# Shaping an antibody against ZapA

The starting design is an antibody Fv that sits over a loop of the bacterial cell division protein ZapA and reaches onto the helices on either side. All structures and binding effects described here come from computation rather than experiment.

Target sequence: MNDKLNITIKVADLAPLGMSVPFEGEEDIRLAEYYVNRAWDKWMHSKPRDKESKDILGMVAIHFTKLYIQELRKNEKLDARLQEFEKQLDKLLLDIE

Starting design: VH: DVQLQESGPGLVKPSQSLSLTCTVTGYSIKDDDALNWIRQFPGNKLEWMGYIFLFDLTSYNPSLKSRISITRDTSKNQFFLQLNSVTTEDTATYYCAIGTSSIDYWGQGTLVTVSA VL: DIVLTQSPTIMSVSPGEKVTLTCSASSSVSTDKLYWYQQKPGSSPKVWIYSASNLASGVPARFSGSGSGTSYSLTISSMEAEDAASYFCLQAQQTPYTFGGGTKLELK

Predicted starting complex, target first:
């Protein structure tokens, strides 16, 4: 019955964000919070003087979205390879009398 | 010991292109460094020309319009300036610079004279 | 473009005197976007004061910076011979970044 947690995350210099997450999903949210803040902190120190926090957050969002798309494409290729392997395994099983 | 060194032709004819290289030693340029070009005219007026930043995002002074291009090659620890269609008004000392929130490194400058 | 005005172009000051250099902006500049550079003949500019009031590494404590909005100042509490140089303000509020015309500070 307690499948959800109410948590607060802090992203960059934004006001704290409250959310309700599945109990088994809290770790992923904490990792996302950590990596977003790590990239934001790094780039805030290296940014051109005219860039503000919101500009850097936009660049962080693009960066991680690009990484996510790359993983989707890799998983798409892996799924195709697994499907070919299952096809070959089915062929072996049909050859057994 | 971070050092920036500008190099390129010191004399360029009008209507030609000016090309300069900034070579960085004592520091490895990162993709997230802000890499600038600034020039100083006779009479000491300073003009920011532009920078290149993360994801090759560039920002150029509108006074230079489409004449300017800034590029980089981090594998060679270098970044570059190209200014097309120069006139005598482009005669200046050209500086490369790395601008960070904590440290501002400038090269020693190279004089480029535009003359017929 | 934000125009930065520094006047006069040349200022002569006796040793030990207090010096105040001014930088006036055509529109508001946030304090964290205002910088001062020192340049001696034959050398490139060096950042001297960043974010309006923070001294760069190695800058003597007799230097200070202040101001907000459209009016900024660099102050030397007691002029020394080594302080003779040209001083430029820079705004990084927006691109294009712009420099003031500079003030050449001379020892009288």
């Amino acid at each position: 019955m307690n499948d959800k947690l109410n948590i607060t995350i802090k992203v960059a210099d934004l006001a704290p964000l409250g959310m309700s997450v599945p109990f088994e999903g809290e770790e992923d949210i904490r990792l996302a919070e950590y990596y977003v803040n790590r990239a934001w902190d790094k780039w805030m120190h290296s940014k051109p003087r005219d860039k503000e926090s919101k500009d850097i957050l936009g660049m962080v969002a693009i960066h991680f979205t690009k990484l996510y798309i790359q993983e989707l494409r890799k998983n798409e290729k892996l799924d195709a390879r697994l499907q070919e392997f299952e096809k070959q395994l089915d062929k072996l099983l049909l050859d057994i009398e | 010991d971070v050092q920036l060194q500008e190099s390129g032709p010191g004399l360029v004819k009008p209507s030609q292109s000016l090309s300069l290289t900034c070579t960085v030693t004592g520091y490895s340029i990162k993709d997230d460094d802000a890499l600038n070009w600034i020039r100083q005219f006779p009479g000491n007026k300073l003009e920011w020309m532009g920078y290149i930043f993360l994801f090759d995002l560039t920002s150029y002074n509108p006074s230079l319009k489409s004449r300017i291009s800034i590029t980089r090659d981090t594998s060679k620890n270098q970044f570059f300036l190209q200014l097309n269609s120069v006139t005598t008004e482009d005669t200046a000392t050209y500086y490369c610079a790395i601008g960070t929130s904590s440290i501002d490194y400038w090269g020693q400058g190279t004089l480029v004279t535009v003359s017929a | 473009d934000i125009v930065l005005t520094q006047s006069p172009t040349i200022m002569s000051v006796s040793p030990g005197e207090k010096v105040t250099l001014t930088c006036s902006a055509s529109s508001s500049v946030s304090t964290d976007k205002l910088y001062w550079y020192q340049q001696k003949p034959g050398s490139s500019p060096k950042v001297w004061i960043y974010s309006a009031s923070n001294l760069a590494s190695g800058v003597p404590a007799r230097f200070s910076g202040s101001g907000s909005g459209t009016s900024y100042s660099l102050t030397i509490s007691s002029m020394e011979a080594e302080d003779a140089a040209s001083y430029f303000c820079l705004q990084a509020q927006q691109t294009p970044y712009t420099f003031g015309g500079g003030t050449k500070l001379e020892l009288k």

Antibody residues carry H: for the heavy chain or L: for the light chain, while ZapA residues have no prefix. Numbering is sequential along each chain and follows no antibody scheme.

The target loop runs from Ser46 to Glu52. Its Arg49 meets H:Asp104 and several light-chain residues, and its Asp50 is hydrogen-bonded by H:Tyr51 and L:Tyr97. Nearby, hydrophobic side chains of CDR-H2 rest against Trp43, Ile56, Met59 and His63. Each variant is built from and compared with the incumbent, the best design so far.

## 1. Heavy position 34 and light position 97

H:Ala34 rests on Pro48, while L:Tyr97 lies against Asp50 and hydrogen-bonds to its side chain and to the backbone of Arg49 and Asp50. Is there any binding penalty or bonus from H:Ala34Gln with L:Tyr97Leu?

A penalty is predicted, so the starting design stays. The variant has no reliable pose to inspect. Leucine cannot make the tyrosine's hydrogen bonds and glutamine may crowd Pro48, so either change could be responsible.

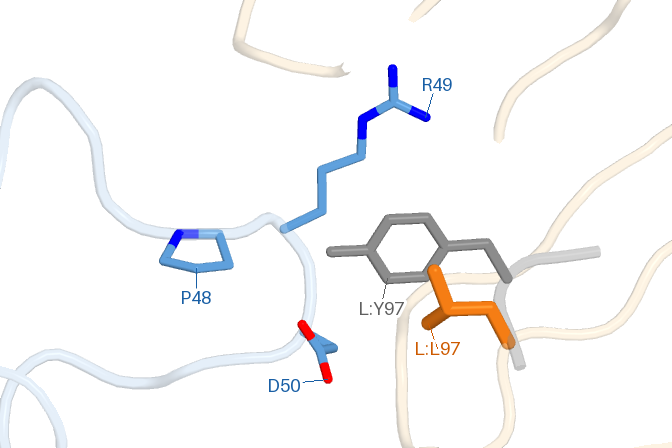
L:Tyr97Leu beside Pro48, Arg49 and Asp50, with the old side chain gray, the new one orange and target residues blue. In every panel, a dashed line is a polar contact in that particular model; the text follows the consensus of the predictions, so the two can differ.

## 2. Heavy position 101

H:Ser101 in CDR-H3 only grazes Met44 and His45. What's the binding outcome of H:Ser101His?

No meaningful shift is predicted, and serine stays. Histidine hydrogen-bonds to the His45 backbone, leans on Arg49 and bonds to it through its own backbone. Arg49 also gains a salt bridge with L:Asp32 but loses H:Asp104, L:Tyr35 and L:Tyr37, so the gains and losses may cancel.

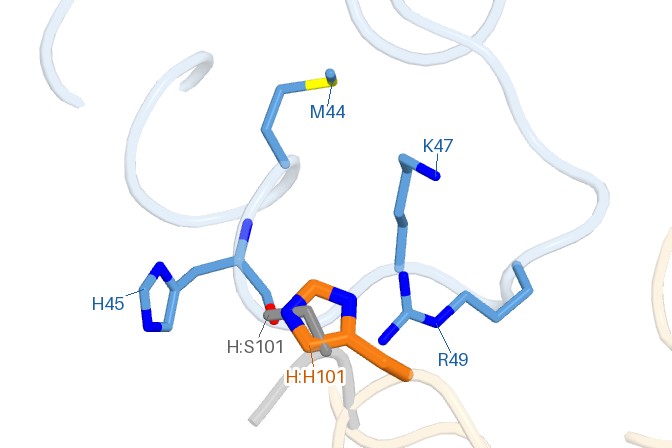
H:Ser101His with Met44, His45, Lys47 and Arg49.

## 3. Heavy position 55 and light position 92

H:Phe55 lies against Met59 and His63, and L:Ala92 touches Arg49. What is the expected binding outcome of H:Phe55Gly with L:Ala92Asn?

Probably unchanged binding, and neither change is kept. Glycine gives up the ring's contacts, while asparagine still touches Arg49 and adds a backbone-to-backbone hydrogen bond with Asp50. That bond, along with new contact between H:Leu57 and Met59, may offset the lost packing.

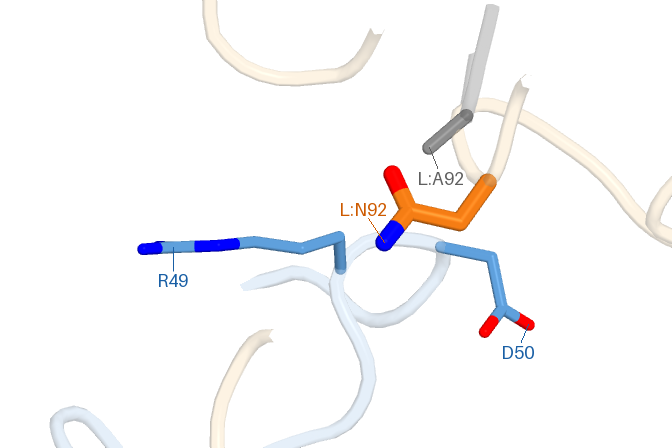
L:Ala92Asn with Arg49 and Asp50.

## 4. Heavy position 104

H:Asp104 forms a salt bridge with Arg49. Which direction does affinity move with H:Asp104Ser?

Predicted affinity stays about where it is, and aspartate remains. Serine makes no lasting contact, and the hydrogen bond from L:Tyr37 to Arg49 also goes. The salt bridge seems to add little, perhaps because pairing two charges only just repays the cost of stripping away their water.

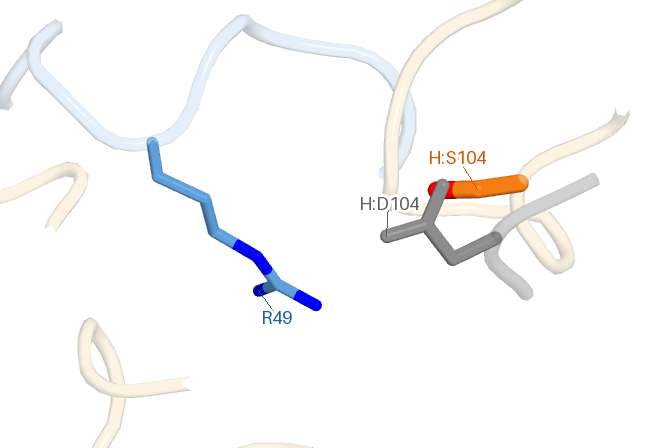
H:Asp104Ser with Arg49.

## 5. Light position 33

L:Lys33 in CDR-L1 lies along Arg49 and forms a salt bridge with Glu52. Any binding penalty or bonus from L:Lys33Ile?

The prediction is a penalty, and lysine stays. No dependable pose emerges, leaving the cause uncertain. Isoleucine removes the charge, but it also branches next to the backbone, a shape that may fit this loop poorly.

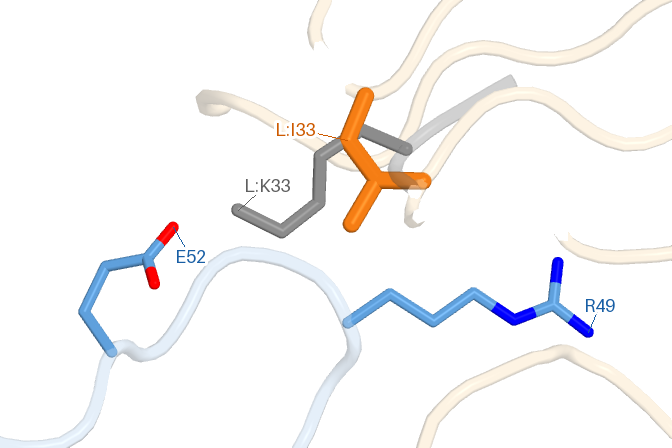
L:Lys33Ile laid onto the earlier design's pose, with Arg49 and Glu52.

## 6. Heavy positions 51 and 57

H:Tyr51 presses against Pro48 and Asp50 and hydrogen-bonds to the latter, while H:Leu57 just brushes Lys51. What's the binding outcome of H:Tyr51Trp with H:Leu57Arg?

A large predicted reduction, so both are discarded. The variant cannot be placed with confidence. Tryptophan is bulkier and lacks the hydroxyl that suits Asp50, and arginine brings positive charge near Lys51, but their effects cannot be separated.

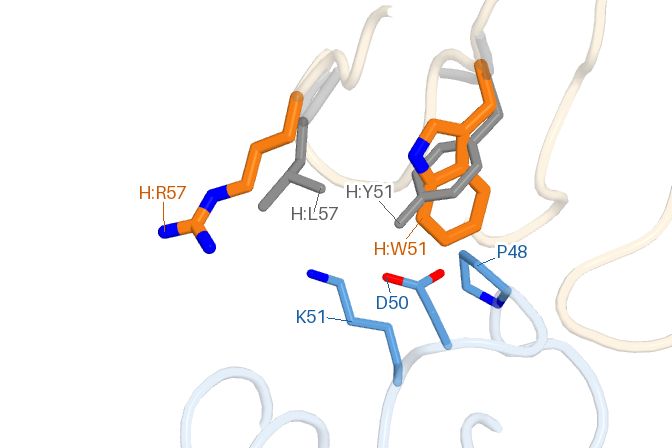
H:Tyr51Trp and H:Leu57Arg laid onto the earlier design's pose, with Pro48, Asp50 and Lys51.

## 7. Heavy position 51

Here the tyrosine that meets Pro48 and Asp50 changes alone. What is the expected binding outcome of H:Tyr51Pro?

Probably much diminished binding, and tyrosine stays. Again there is no trustworthy pose. Proline removes both ring and hydroxyl and may distort the backbone as well. Both replacements tried here are consistent with a site that suits tyrosine's size and hydrogen bonding.

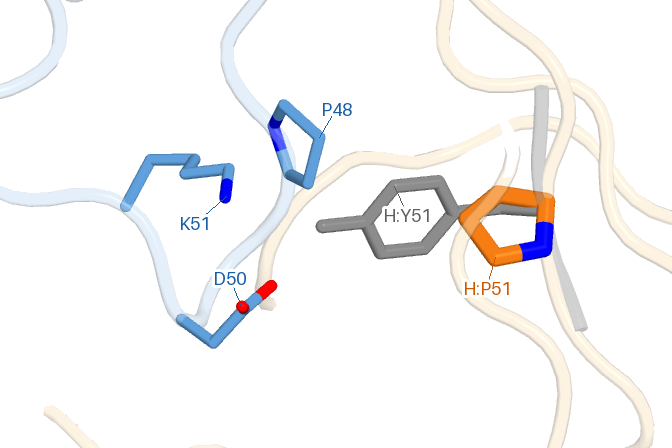
H:Tyr51Pro laid onto the earlier design's pose, with Pro48, Asp50 and Lys51.

## 8. Heavy positions 32 and 101

H:Asp32 in CDR-H1 pairs with Lys42, touches Trp43 and Ser46, and bonds to Ser46 through its backbone. H:Ser101 skims Met44 and His45. Which direction does affinity move with H:Asp32Gly and H:Ser101Pro?

Upward, in the prediction, and this variant becomes the incumbent. Glycine keeps only the backbone bond to Ser46, and proline settles against Lys47. H:Thr100 now touches Ser46, and the H:Ile103 backbone bonds to Arg49. Glycine may ease the fit while proline steadies CDR-H3, though this pair cannot assign the credit.

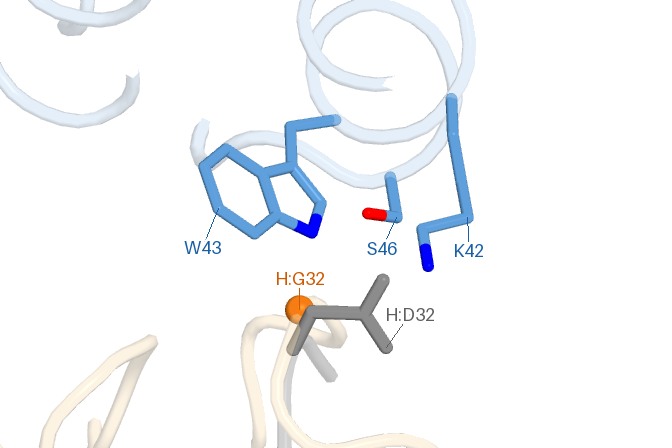
H:Asp32Gly with Lys42, Trp43 and Ser46.

## 9. Heavy position 32

H:Gly32 holds Ser46 by a backbone hydrogen bond. Any binding penalty or bonus from the reversal H:Gly32Asp?

A large penalty is predicted, so glycine stays. The variant has no reliable pose, but it does isolate the position: with H:Pro101 present, glycine matters. Aspartate's bulk or charge may conflict with the new loop arrangement, despite its earlier salt bridge.

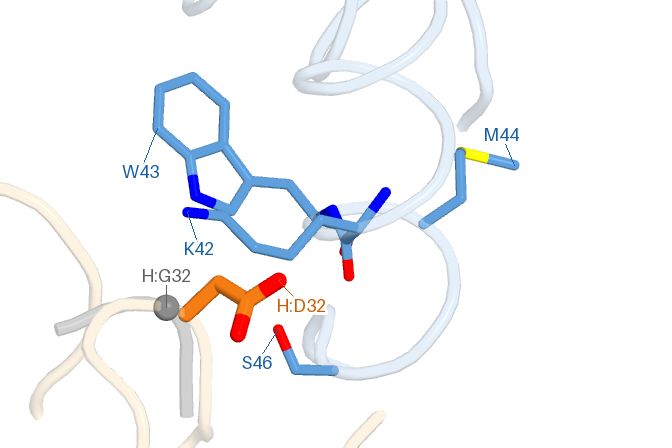
H:Gly32Asp laid onto the earlier design's pose, with Lys42, Trp43, Met44 and Ser46.

## 10. Heavy position 100

H:Thr100 touches Ser46, and its backbone hydrogen-bonds to Arg49. What's the binding outcome of H:Thr100Glu?

A predicted reduction, and threonine stays. Glutamate still touches Ser46 but forms no salt bridge with Lys47 or Arg49. The backbone bonds to Arg49 from this position and H:Ile103 disappear, and H:Pro101 leaves Lys47. The longer, charged side chain probably unsettles CDR-H3.

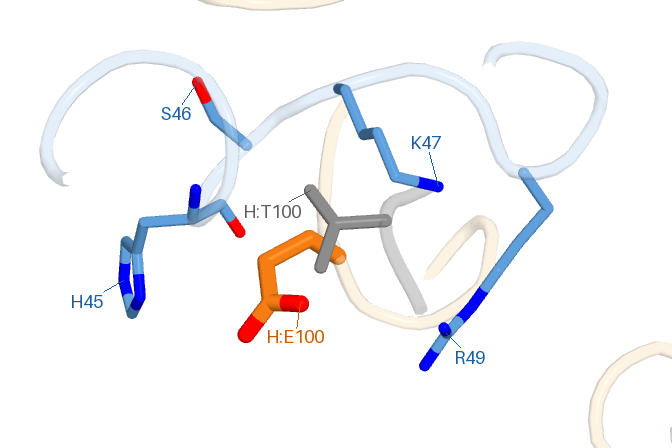
H:Thr100Glu with His45, Ser46, Lys47 and Arg49.

## 11. Heavy position 53

H:Phe53 in CDR-H2 sits among Lys47, Pro48, Ile56 and Met59. What is the expected binding outcome of H:Phe53Trp?

Probably improved binding, and the change joins the incumbent. Tryptophan keeps Pro48 and Ile56 while trading Lys47 and Met59 for Lys51. Ser46 gains a hydrogen bond from H:Asp33 and loses the one from H:Gly32. The broader ring may better cover the nonpolar surface where loop meets helix.

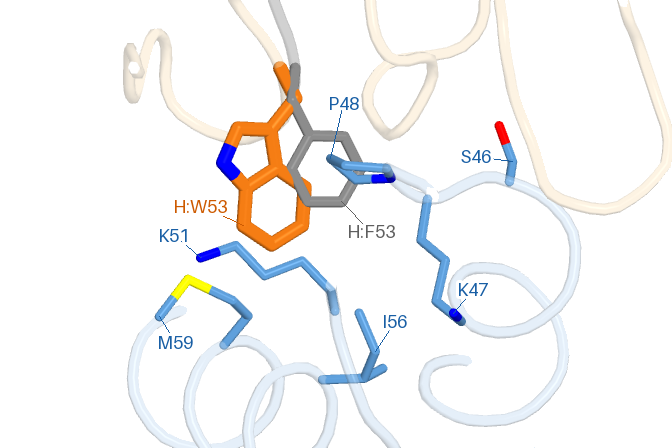
H:Phe53Trp with Ser46, Lys47, Pro48, Lys51, Ile56 and Met59.

## 12. Heavy position 102

H:Ser102 makes only glancing contact with His45. Which direction does affinity move with H:Ser102Thr?

Downward, as computed, so serine stays. Threonine scarcely reaches Arg49, the H:Ile103 backbone loses its bond to that arginine, and Ser46 switches from H:Asp33 back to H:Gly32. The added methyl group may alter the loop's shape even though it hardly meets the target.

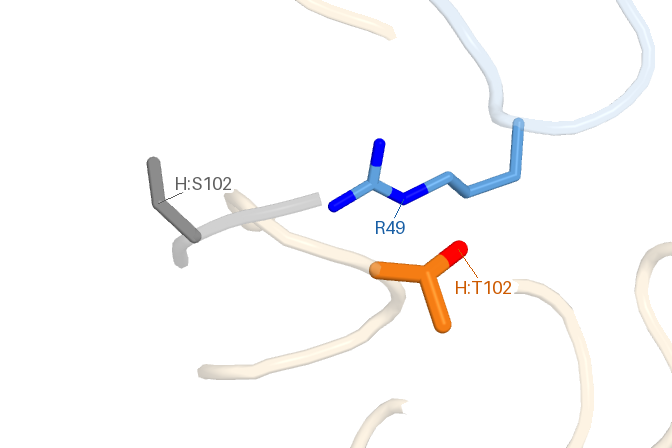
H:Ser102Thr with Arg49, the old binder laid onto the new pose.

## 13. Heavy position 99 and light position 97

H:Gly99 sits at the fringe of Lys47, Pro48 and Arg49, while L:Tyr97 hydrogen-bonds to Asp50 and the target backbone. Any binding penalty or bonus from H:Gly99Thr with L:Tyr97Arg?

A penalty is predicted, and neither is kept. Threonine contacts Arg49, and the new arginine forms a salt bridge with Asp50, but the tyrosine's bonds to the backbone are gone. A charge pair may be a poor substitute for that network, although threonine could share the blame.

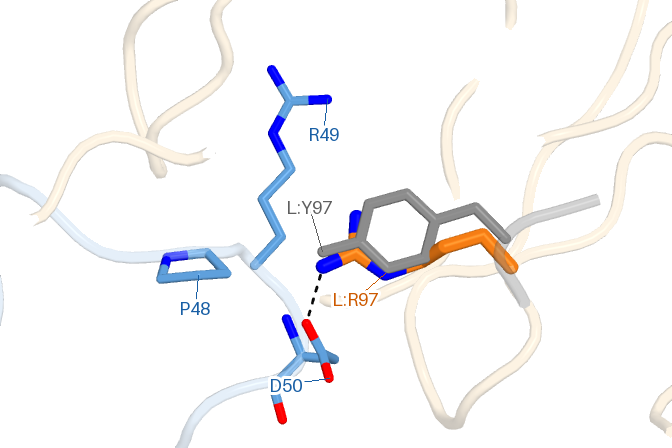
L:Tyr97Arg with Pro48, Arg49 and Asp50.

## 14. Heavy position 102 again

H:Ser102 still only brushes His45. What's the binding outcome of H:Ser102Asn?

A reduction is predicted, and serine again stays. Asparagine gains a hydrogen bond to Arg49, but H:Thr100 loses its backbone bond there and H:Pro101 leaves Lys47. Since threonine also fares worse, the loop probably favors a very small residue here.

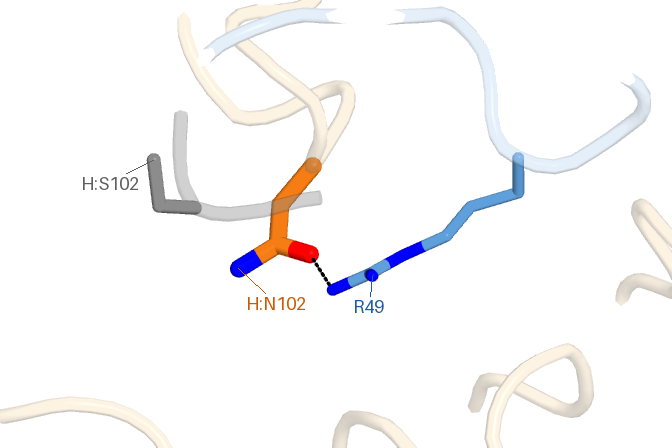
H:Ser102Asn with Arg49, the old binder laid onto the new pose.

## 15. Heavy position 99

With no side chain, H:Gly99 hardly reaches Lys47, Pro48 or Arg49. What is the expected binding outcome of H:Gly99Leu?

Probably improved binding, and leucine is carried forward. It lies against Arg49, which H:Pro101 now touches too. Leucine likely fills spare room beside the arginine, whose hydrocarbon stem welcomes nonpolar neighbors. Threonine also reaches Arg49 in variant 13, but the accompanying change obscures its effect.

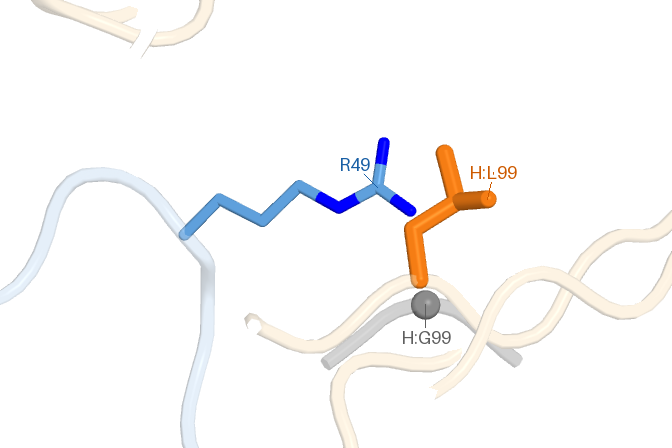
H:Gly99Leu with Arg49.

## 16. Light position 33 again

L:Lys33 now pairs with Glu52 and hydrogen-bonds to the Arg49 backbone, while sitting near the like charge of Lys47. Which direction does affinity move with L:Lys33Leu?

Essentially nowhere, by prediction, so lysine remains. Leucine rests on Arg49, and this packing plus relief from repulsion may balance the lost polar bonds. The charge thus looks dispensable here. Isoleucine's earlier penalty could reflect its branching or the different incumbent.

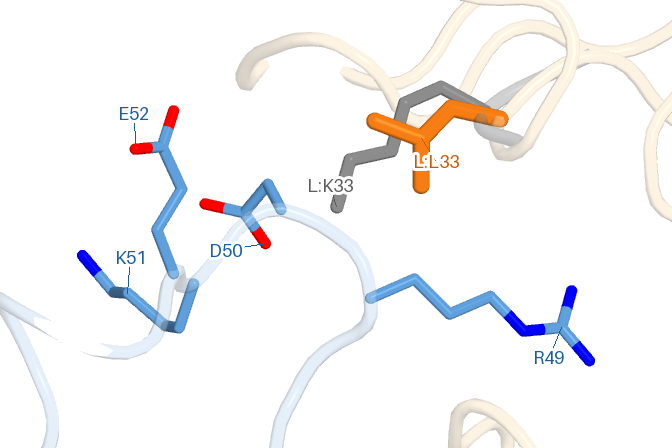
L:Lys33Leu with Arg49, Asp50, Lys51 and Glu52.

## 17. Heavy position 30 and light position 35

H:Lys30 grazes Ser46, and L:Tyr35 lies against Arg49. Any binding penalty or bonus from H:Lys30Ser with L:Tyr35Arg?

The computed result is a penalty, and both are dropped. Serine makes no lasting contact. The new arginine still touches Arg49, placing two positive charges together, and H:Asp33 loses its bonds to Ser46. Repulsion is a plausible cause, though neither change is tested alone.

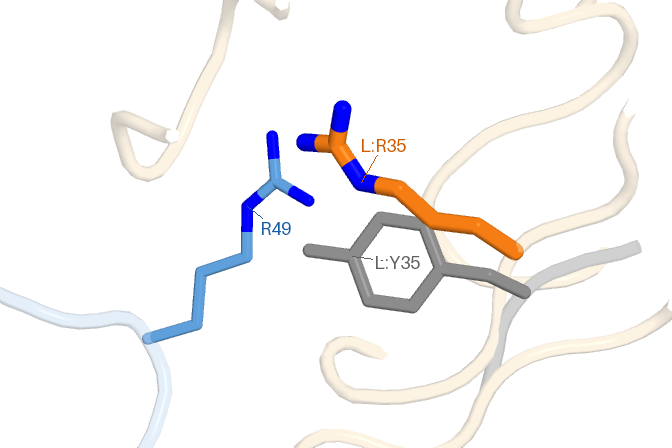
L:Tyr35Arg with Arg49.

## 18. Heavy position 103

H:Ile103 hydrogen-bonds to Arg49 through its backbone. What's the binding outcome of H:Ile103Thr?

No meaningful shift is predicted, and isoleucine stays. Threonine only skims Arg49, and Ser46 moves from H:Asp33 to H:Gly32. New contacts of H:Trp53 with Met59 and H:Phe55 with Ile62 may compensate. Similar hydrogen bonds vanish in variant 12, so their loss alone does not explain that result.

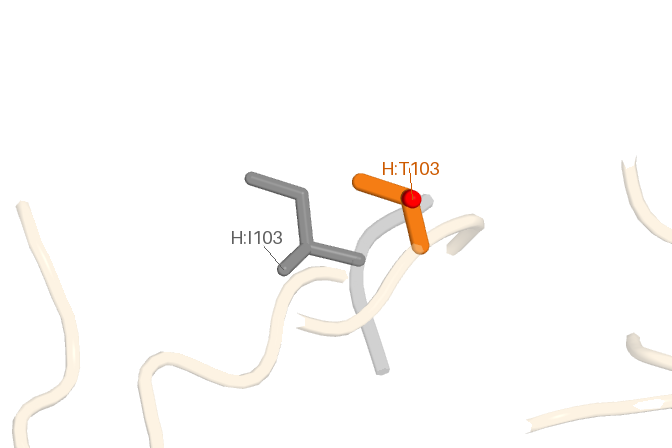
H:Ile103Thr, with no target residue close enough to be drawn.

## The resulting design

The best design is variant 15, which carries H:Asp32Gly, H:Phe53Trp, H:Gly99Leu and H:Ser101Pro. It is predicted to bind far better than the starting design, with moderate confidence in its modelled interface.

Final design: VH: DVQLQESGPGLVKPSQSLSLTCTVTGYSIKDGDALNWIRQFPGNKLEWMGYIWLFDLTSYNPSLKSRISITRDTSKNQFFLQLNSVTTEDTATYYCAILTPSIDYWGQGTLVTVSA VL: DIVLTQSPTIMSVSPGEKVTLTCSASSSVSTDKLYWYQQKPGSSPKVWIYSASNLASGVPARFSGSGSGTSYSLTISSMEAEDAASYFCLQAQQTPYTFGGGTKLELK

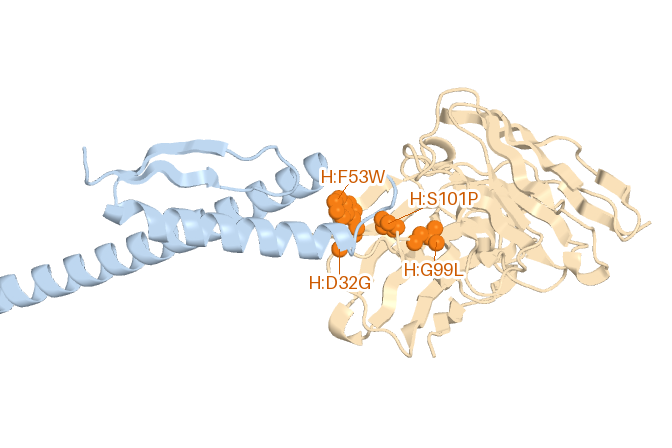
The whole final complex, with ZapA pale blue, the antibody pale orange and side chains that differ from the start as orange spheres.

## What ZapA wants from a binder

The predictions favor a binder that encloses Arg49 with uncharged packing, from H:Leu99, H:Pro101, L:Tyr35 and L:Ala92, supported by hydrogen bonds from L:Tyr37 and the CDR-H3 backbone. At Asp50 they favor the rings and hydroxyls of H:Tyr51 and L:Tyr97. Over Pro48 and Ile56 they prefer the large aromatic H:Trp53, with neighboring hydrophobic residues covering Trp43 and Met59. Small residues suit H:Gly32, at least alongside H:Pro101, and H:Ser102.

Salt bridges appear less important, since those of H:Asp104 and L:Lys33 can each be lost with little predicted effect. The changes to avoid are replacing the tyrosines at Asp50, enlarging H:Ser102, putting isoleucine in place of L:Lys33, introducing acidic side chains at H:Gly32 or H:Thr100 and, more tentatively, adding positive charge beside Arg49.